The starting design is a nanobody that lies across two helices of its target, a helix-turn-helix domain-containing protein from Anaerostipes. All structures here are computed, and every effect on binding is a judgment drawn from a predicted interface, with nothing measured.

Target: MKRRSTEIMQAILRSKENDISAKQFMSRYDISRRTLKNDINEINDFLKTISMEEILITEDGSFKFGGGCLTEKQ

Starting design: QVQLVESGGGSVQAGGSLRLSCAASGSTLSDFLAAWFRQAPGKGREGVAVIFEAGVAADAVKGRFTISQDNAKNTLYLQMNSLKPEDTAMYYCAAYDFDDDYVDGPASLDDFYWGQGTQVTVSS

Residues are numbered sequentially along each chain, without antibody conventions. The binder's L33, F37, Y96, A107 and F112 gather around F46 and I50 on one target helix, and binder G47 makes a backbone hydrogen bond with I50. Binder F52 and F98 cover the other helix, from target T6 to R14, while binder V50 and V56 meet target M52 in a loop. The tip of CDR3 reaches the target's N-terminus. Each trial modifies the template, meaning the best design so far.

## Trial 1: D100E

Lengthening this CDR3 acid by one methylene leaves predicted binding about the same. Neither aspartate nor glutamate keeps a steady hold on the target, so the extra reach seems to have no use. The template is unchanged.

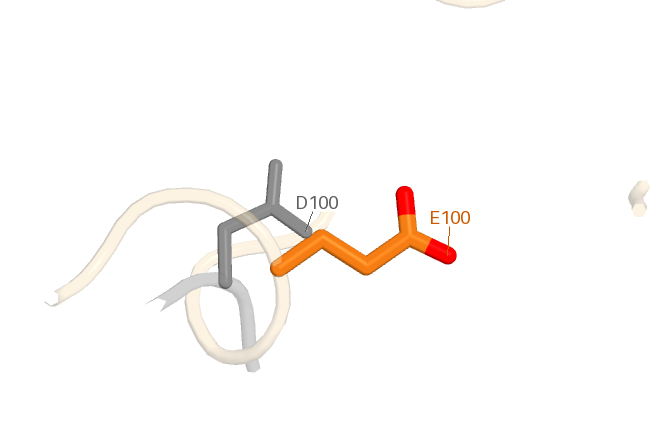
Binder swap D100E, with no target residue near enough to draw; close-ups show old side chains in gray, new ones in orange and target residues in blue. Here and below, any dashes link polar atoms that lie close in one sampled model; some don't hold up in repeat predictions, and the text doesn't count them.

## Trial 2: G55M

The calculation is indifferent to G55M in CDR2. The glycine grazes target E72, and the methionine only brushes target L70 and T71, probably burying little of its nonpolar surface. A salt bridge appears between binder K62 and target E53 without any net benefit, and the swap is dropped.

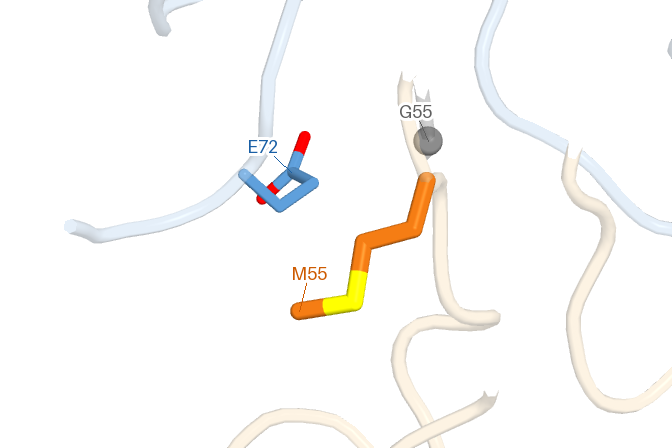
Binder swap G55M beside target E72.

## Trial 3: A58R

A58R, in CDR2, is computed to be favorable. The alanine hardly reaches target S51, M52 and E53, whereas arginine lies against M52 and E53 and forms a salt bridge with the latter. Binder A54 and D59 also gain hydrogen bonds to the target backbone. A long, positive side chain plausibly suits a site that offers both a methionine and an acid. This design becomes the template.

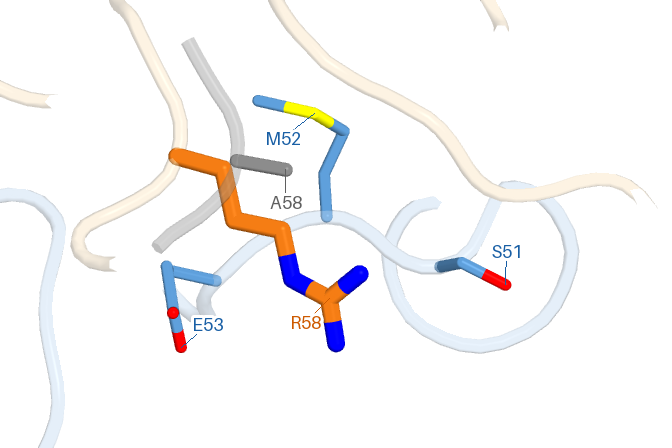
Binder swap A58R with target S51, M52 and E53.

## Trial 4: Y96E

With Y96E in CDR3, the design is expected to be a much weaker binder. The tyrosine rests against target F46, and once it is replaced the binder can no longer be placed reliably. There are thus no new contacts to interpret, but a carboxylate is a poor substitute for a ring beside a nonpolar residue. Y96 stays.

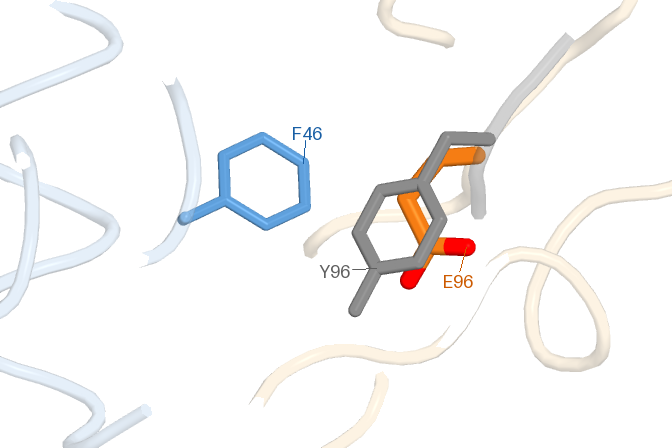
Binder swap Y96E near target F46.

## Trial 5: E53G

The calculation favors E53G in the binder's CDR2. The glutamate leans on target R14, while glycine only skims Q10 and R14. Neighboring binder F52 trades target R14 for T6 and M9, and binder F98 gains target M1. Removing the side chain may let the loop settle differently, although the mixed gains and losses give no single explanation. G53 joins the template.

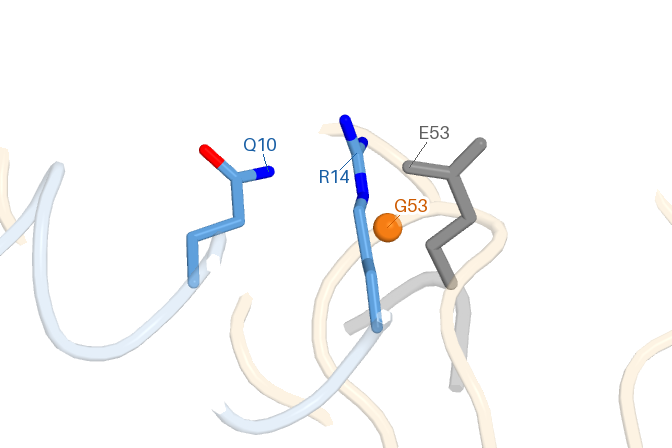
Binder swap E53G with target Q10 and R14, the old binder overlaid on the new pose.

## Trial 6: F98W

F98W is computed to be strongly unfavorable. Tryptophan meets the same target residues from CDR3 as phenylalanine does: M1, T6, M9 and F46. The binder moves, however, and its F52 loses target M9 while its A107 loses F46. The larger ring may crowd a snug site between the helices. The template keeps F98.

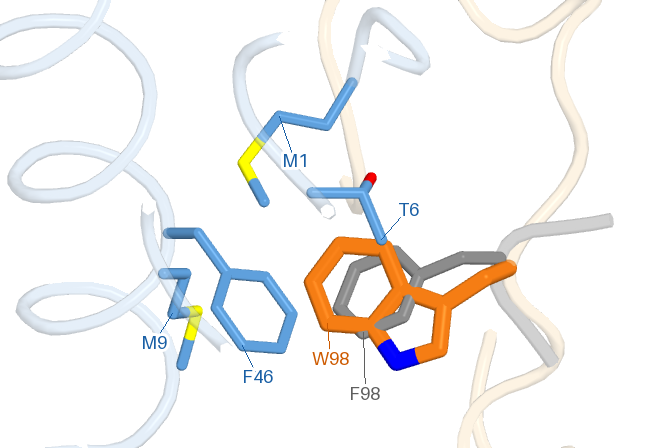
Binder swap F98W among target M1, T6, M9 and F46.

## Trial 7: R58A

Returning to alanine with R58A gives a design that is expected to be a weaker binder. Both residues touch target M52, and arginine's earlier salt bridge is already absent from this template, so the contacts do not explain the decline. The arginine is retained, and its value appears to extend beyond that one ion pair.

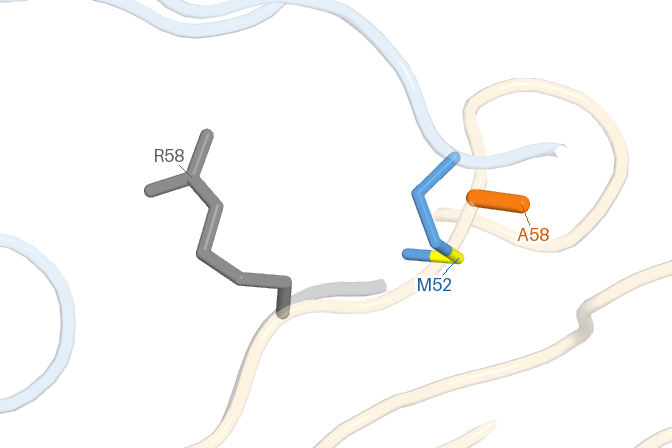
Binder swap R58A at target M52, the old binder overlaid on the new pose.

## Trial 8: F98L

The calculation heavily disfavors F98L. Phenylalanine spans target M1, T6, M9 and F46, but leucine keeps only T6. New contacts from binder D104 to target M1 and from binder P106 to target F46 do not compensate. Taken with the tryptophan result, this suggests that the site selects for size and shape as well as hydrophobicity. The swap is set aside.

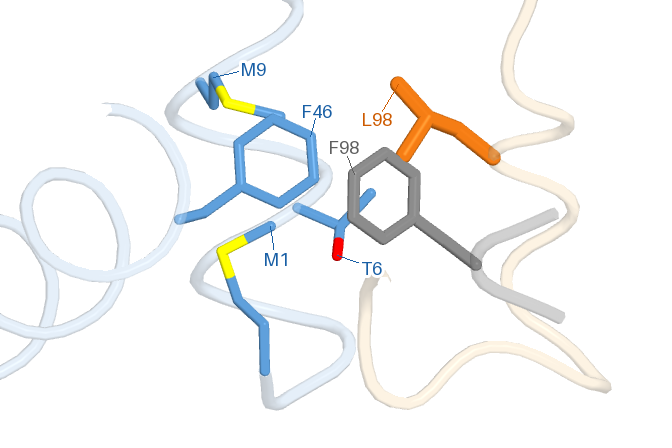
Binder swap F98L with target M1, T6, M9 and F46.

## Trial 9: L33Q and V50L

Together, L33Q in CDR1 and V50L in CDR2 are computed to be highly unfavorable. Leucine at binder position 50 keeps target M52 and adds I50, but glutamine gives up the contact L33 had with target F46. Binder Y96 and A107 also leave F46. A polar amide may unsettle this nonpolar cluster, though the two swaps cannot be judged separately. Neither is kept.

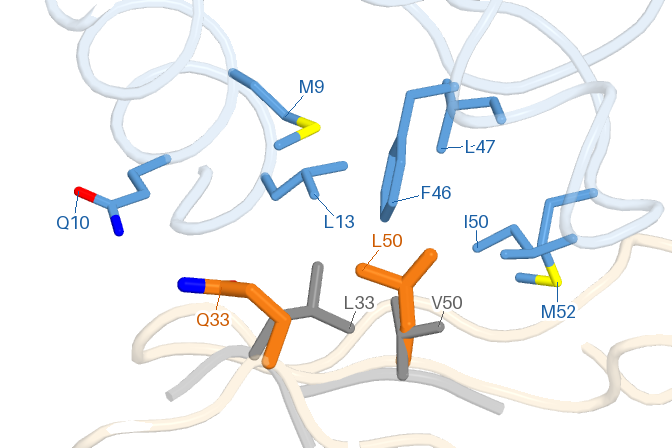
Binder swaps V50L and L33Q with target residues including F46, I50 and M52.

## Trial 10: V56P and A107V

The design carrying V56P in CDR2 and A107V in CDR3 is expected to be a much stronger binder. V56 only grazes target L13, whereas proline sits against S15 in the following loop. V107 keeps alanine's contact with target F46, using a larger nonpolar group. As the binder repositions, its G47 gains a hydrogen bond to target S51, its F52 returns to R14 and its F98 reaches Q10.

Proline may stiffen CDR2 and valine may fill space beside F46, but the credit belongs to the pair. Both enter the template.

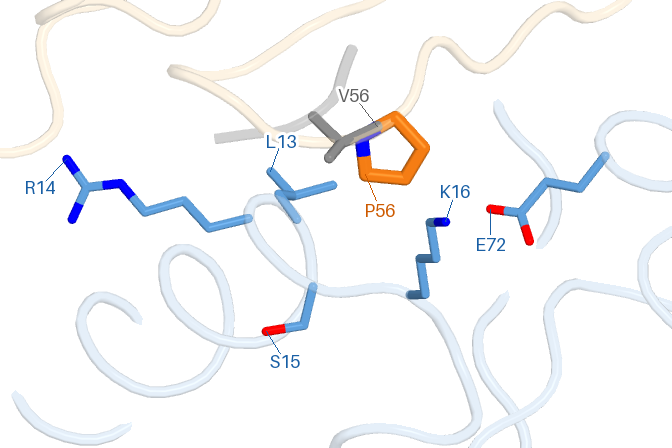
Binder swap V56P with target L13, R14, S15, K16 and E72.

## Trial 11: F52L and G55R

These two CDR2 swaps, F52L and G55R, are strongly disfavored by the calculation. Leucine preserves phenylalanine's contacts with target Q10, L13 and R14. Arginine finds no steady partner where glycine lay close to L13 and R14. Binder P56 leaves target S15, and binder G47 loses its bond to I50. A positive charge near target R14 could be costly, but this trial alone cannot assign blame. The template stands.

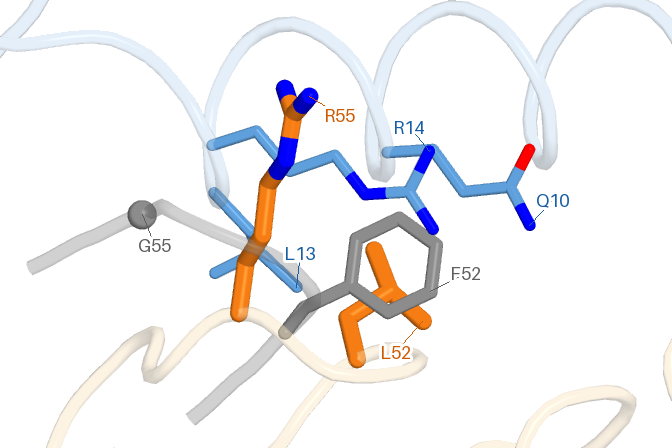
Binder swaps F52L and G55R with target Q10, L13 and R14.

## Trial 12: G105A and P106G

Combining G105A and P106G in CDR3 is computed to be roughly neutral. The backbone hydrogen bond from binder G105 to target M1 disappears, as does the bond from binder D101 to target T6. Position 106 has no lasting contact before or after. These peripheral bonds seem to contribute little, and the swaps are not adopted.

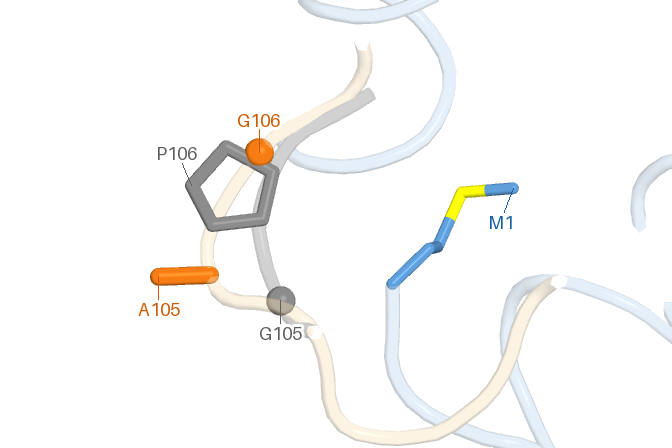
Binder swaps G105A and P106G near target M1.

## Trial 13: G55N and G105S

A far weaker binder is expected from G55N with G105S. Serine keeps the backbone bond to target M1, while asparagine loses glycine's light touch on target L13 and R14. Binder P56 again leaves target S15, and binder F98 leaves F46. This CDR2 conformation may prefer glycine at 55, although methionine was tolerated in the starting design and the serine could also matter. Both glycines remain.

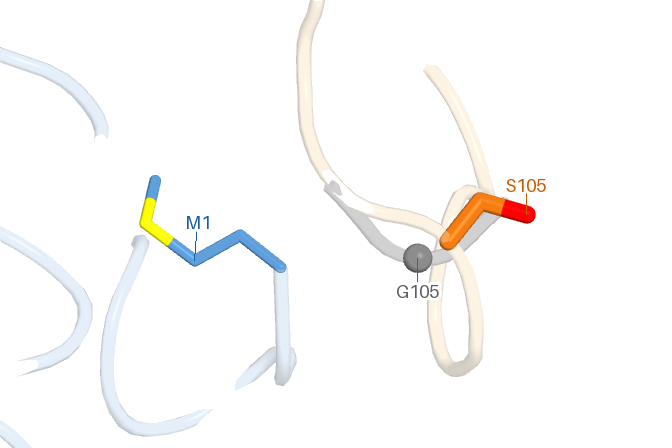
Binder swap G105S beside target M1.

## Trial 14: P56D

P56D is computed to be unfavorable. Aspartate exchanges proline's contact with target S15 for a salt bridge with target K16, and binder G55 gains a backbone bond to R14. Meanwhile, binder G47 loses its bond to target I50 and binder F98 parts from F46. An ion pair at the edge apparently does not repay these losses, so the template keeps proline.

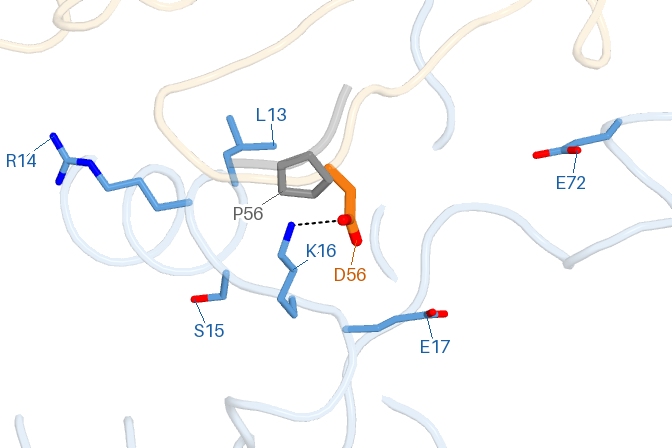
Binder swap P56D with target residues including R14, S15 and K16.

## Trial 15: F98L and Y102G

The calculation disfavors F98L paired with Y102G in CDR3. Leucine holds target T6 and Q10 but loses M9, L13 and F46. Glycine replaces tyrosine's glancing contacts with target M1 and R3 by a backbone bond to M1. The reduced coverage echoes the earlier result for F98L alone, making the lost phenylalanine a likely cause. Neither swap is carried forward.

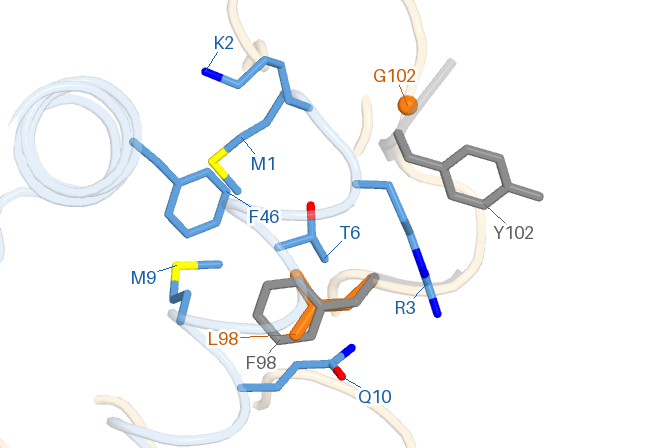
Binder swaps F98L and Y102G with target residues including M1, T6, M9, Q10 and F46.

## Trial 16: F52W

With F52W, a much weaker binder is expected. Tryptophan keeps target Q10 and L13 and extends to T6 and M9, but releases R14. Binder F98 loses target Q10, and the bond between binder G47 and target I50 breaks. The bulkier ring seems to intrude on surface that F98 already covers. The template is left as it is.

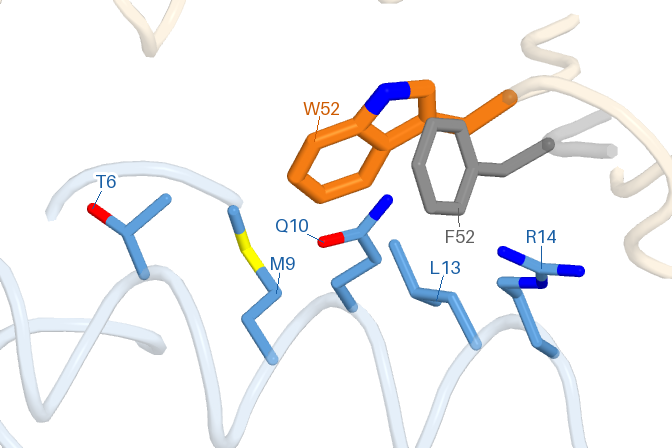
Binder swap F52W along target T6, M9, Q10, L13 and R14.

## Trial 17: F52L

On its own, F52L makes little computed difference. Leucine covers target Q10, L13 and R14 just as phenylalanine does, so aromaticity appears optional here, even though binder F98 slips from target F46. This points to G55R, alone or in combination, as the source of the decline in trial 11. F52 is retained.

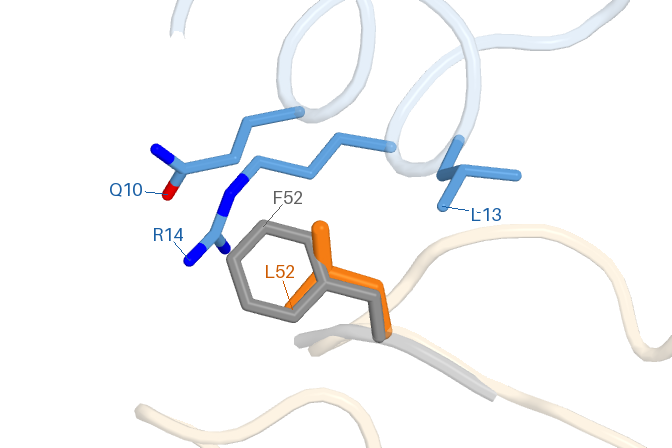
Binder swap F52L against target Q10, L13 and R14.

## Trial 18: L33F

L33F is disfavored by the calculation. Phenylalanine keeps leucine's contact with target F46 and adds L13 and I50, but hydrogen bonds from binder G47 to target S51 and from binder D101 to target M1 are lost. The ring may be too large to let the surrounding surfaces close properly. L33 stays.

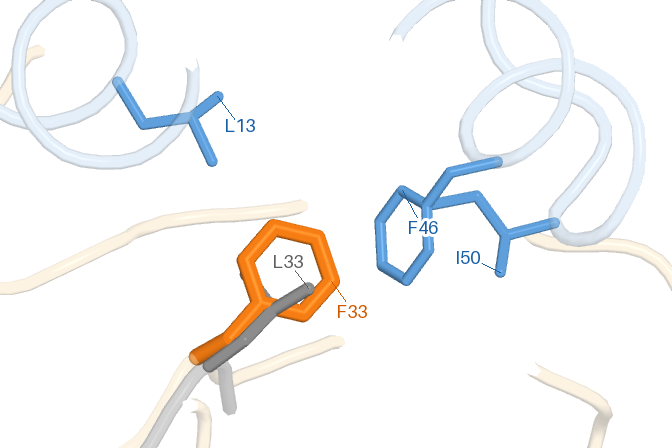
Binder swap L33F with target L13, F46 and I50.

## Trial 19: F52P

F52P is computed to be very unfavorable. Proline retains only target R14, leaving Q10 and L13, and the binder changes position. Its P56 moves from target S15 to F65, its R58 loses F65 and its F98 loses F46. Proline probably lacks leucine's reach and may also distort CDR2. The swap is rejected.

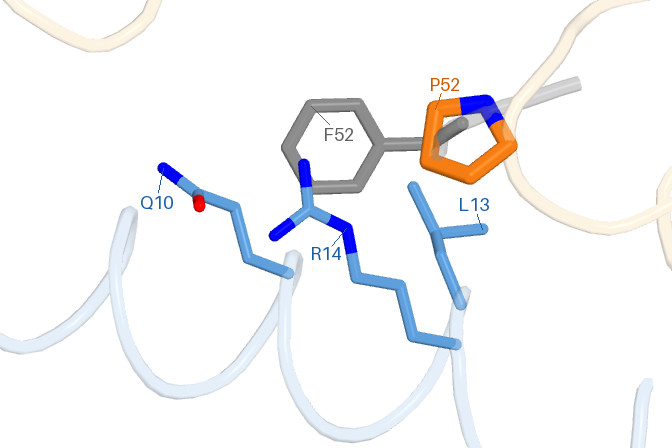
Binder swap F52P with target Q10, L13 and R14.

## The resulting design

The best design overall comes from trial 10. It carries E53G, V56P, A58R and A107V, has a confidently predicted interface, and is expected to be a much stronger binder than the start.

Final design: QVQLVESGGGSVQAGGSLRLSCAASGSTLSDFLAAWFRQAPGKGREGVAVIFGAGPARDAVKGRFTISQDNAKNTLYLQMNSLKPEDTAMYYCAAYDFDDDYVDGPVSLDDFYWGQGTQVTVSS

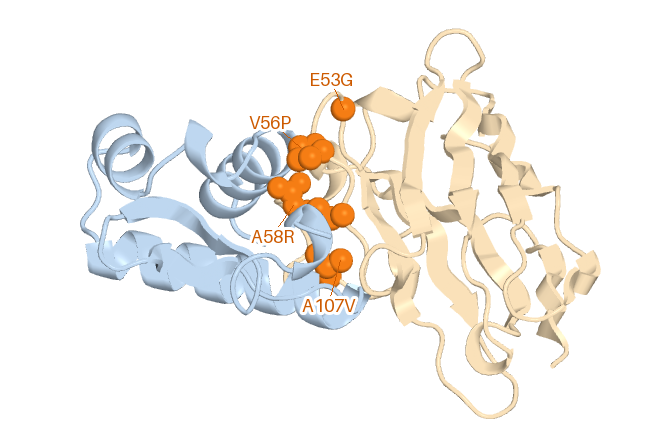
The whole final complex, with the target in pale blue, the binder in pale orange and side chains that differ from the start as orange spheres.

Against this target, the predictions favor a close-fitting nonpolar cluster around F46 and I50, supplied by binder L33, F37, Y96, V107 and F112 and edged by backbone hydrogen bonds from G47. Binder position 98 does best with phenylalanine, which links target F46 to T6, M9, Q10 and L13 on the other helix. Position 52 calls for a medium-sized hydrophobe, phenylalanine or leucine, across target Q10, L13 and R14.

Elsewhere in CDR2, the predictions favor glycine at 53, proline at 56 beside target S15, and arginine at 58, which ends up against target F65 and hydrogen bonded to the backbone of L13 and S15. With this loop, glycine is the safest choice at 55. The calculations argue against charged or polar replacements in the nonpolar cluster, larger rings at binder positions 33, 52 and 98, leucine at 98 and proline at 52. They also give little reward for added contacts or an outlying salt bridge when the existing fit is disturbed.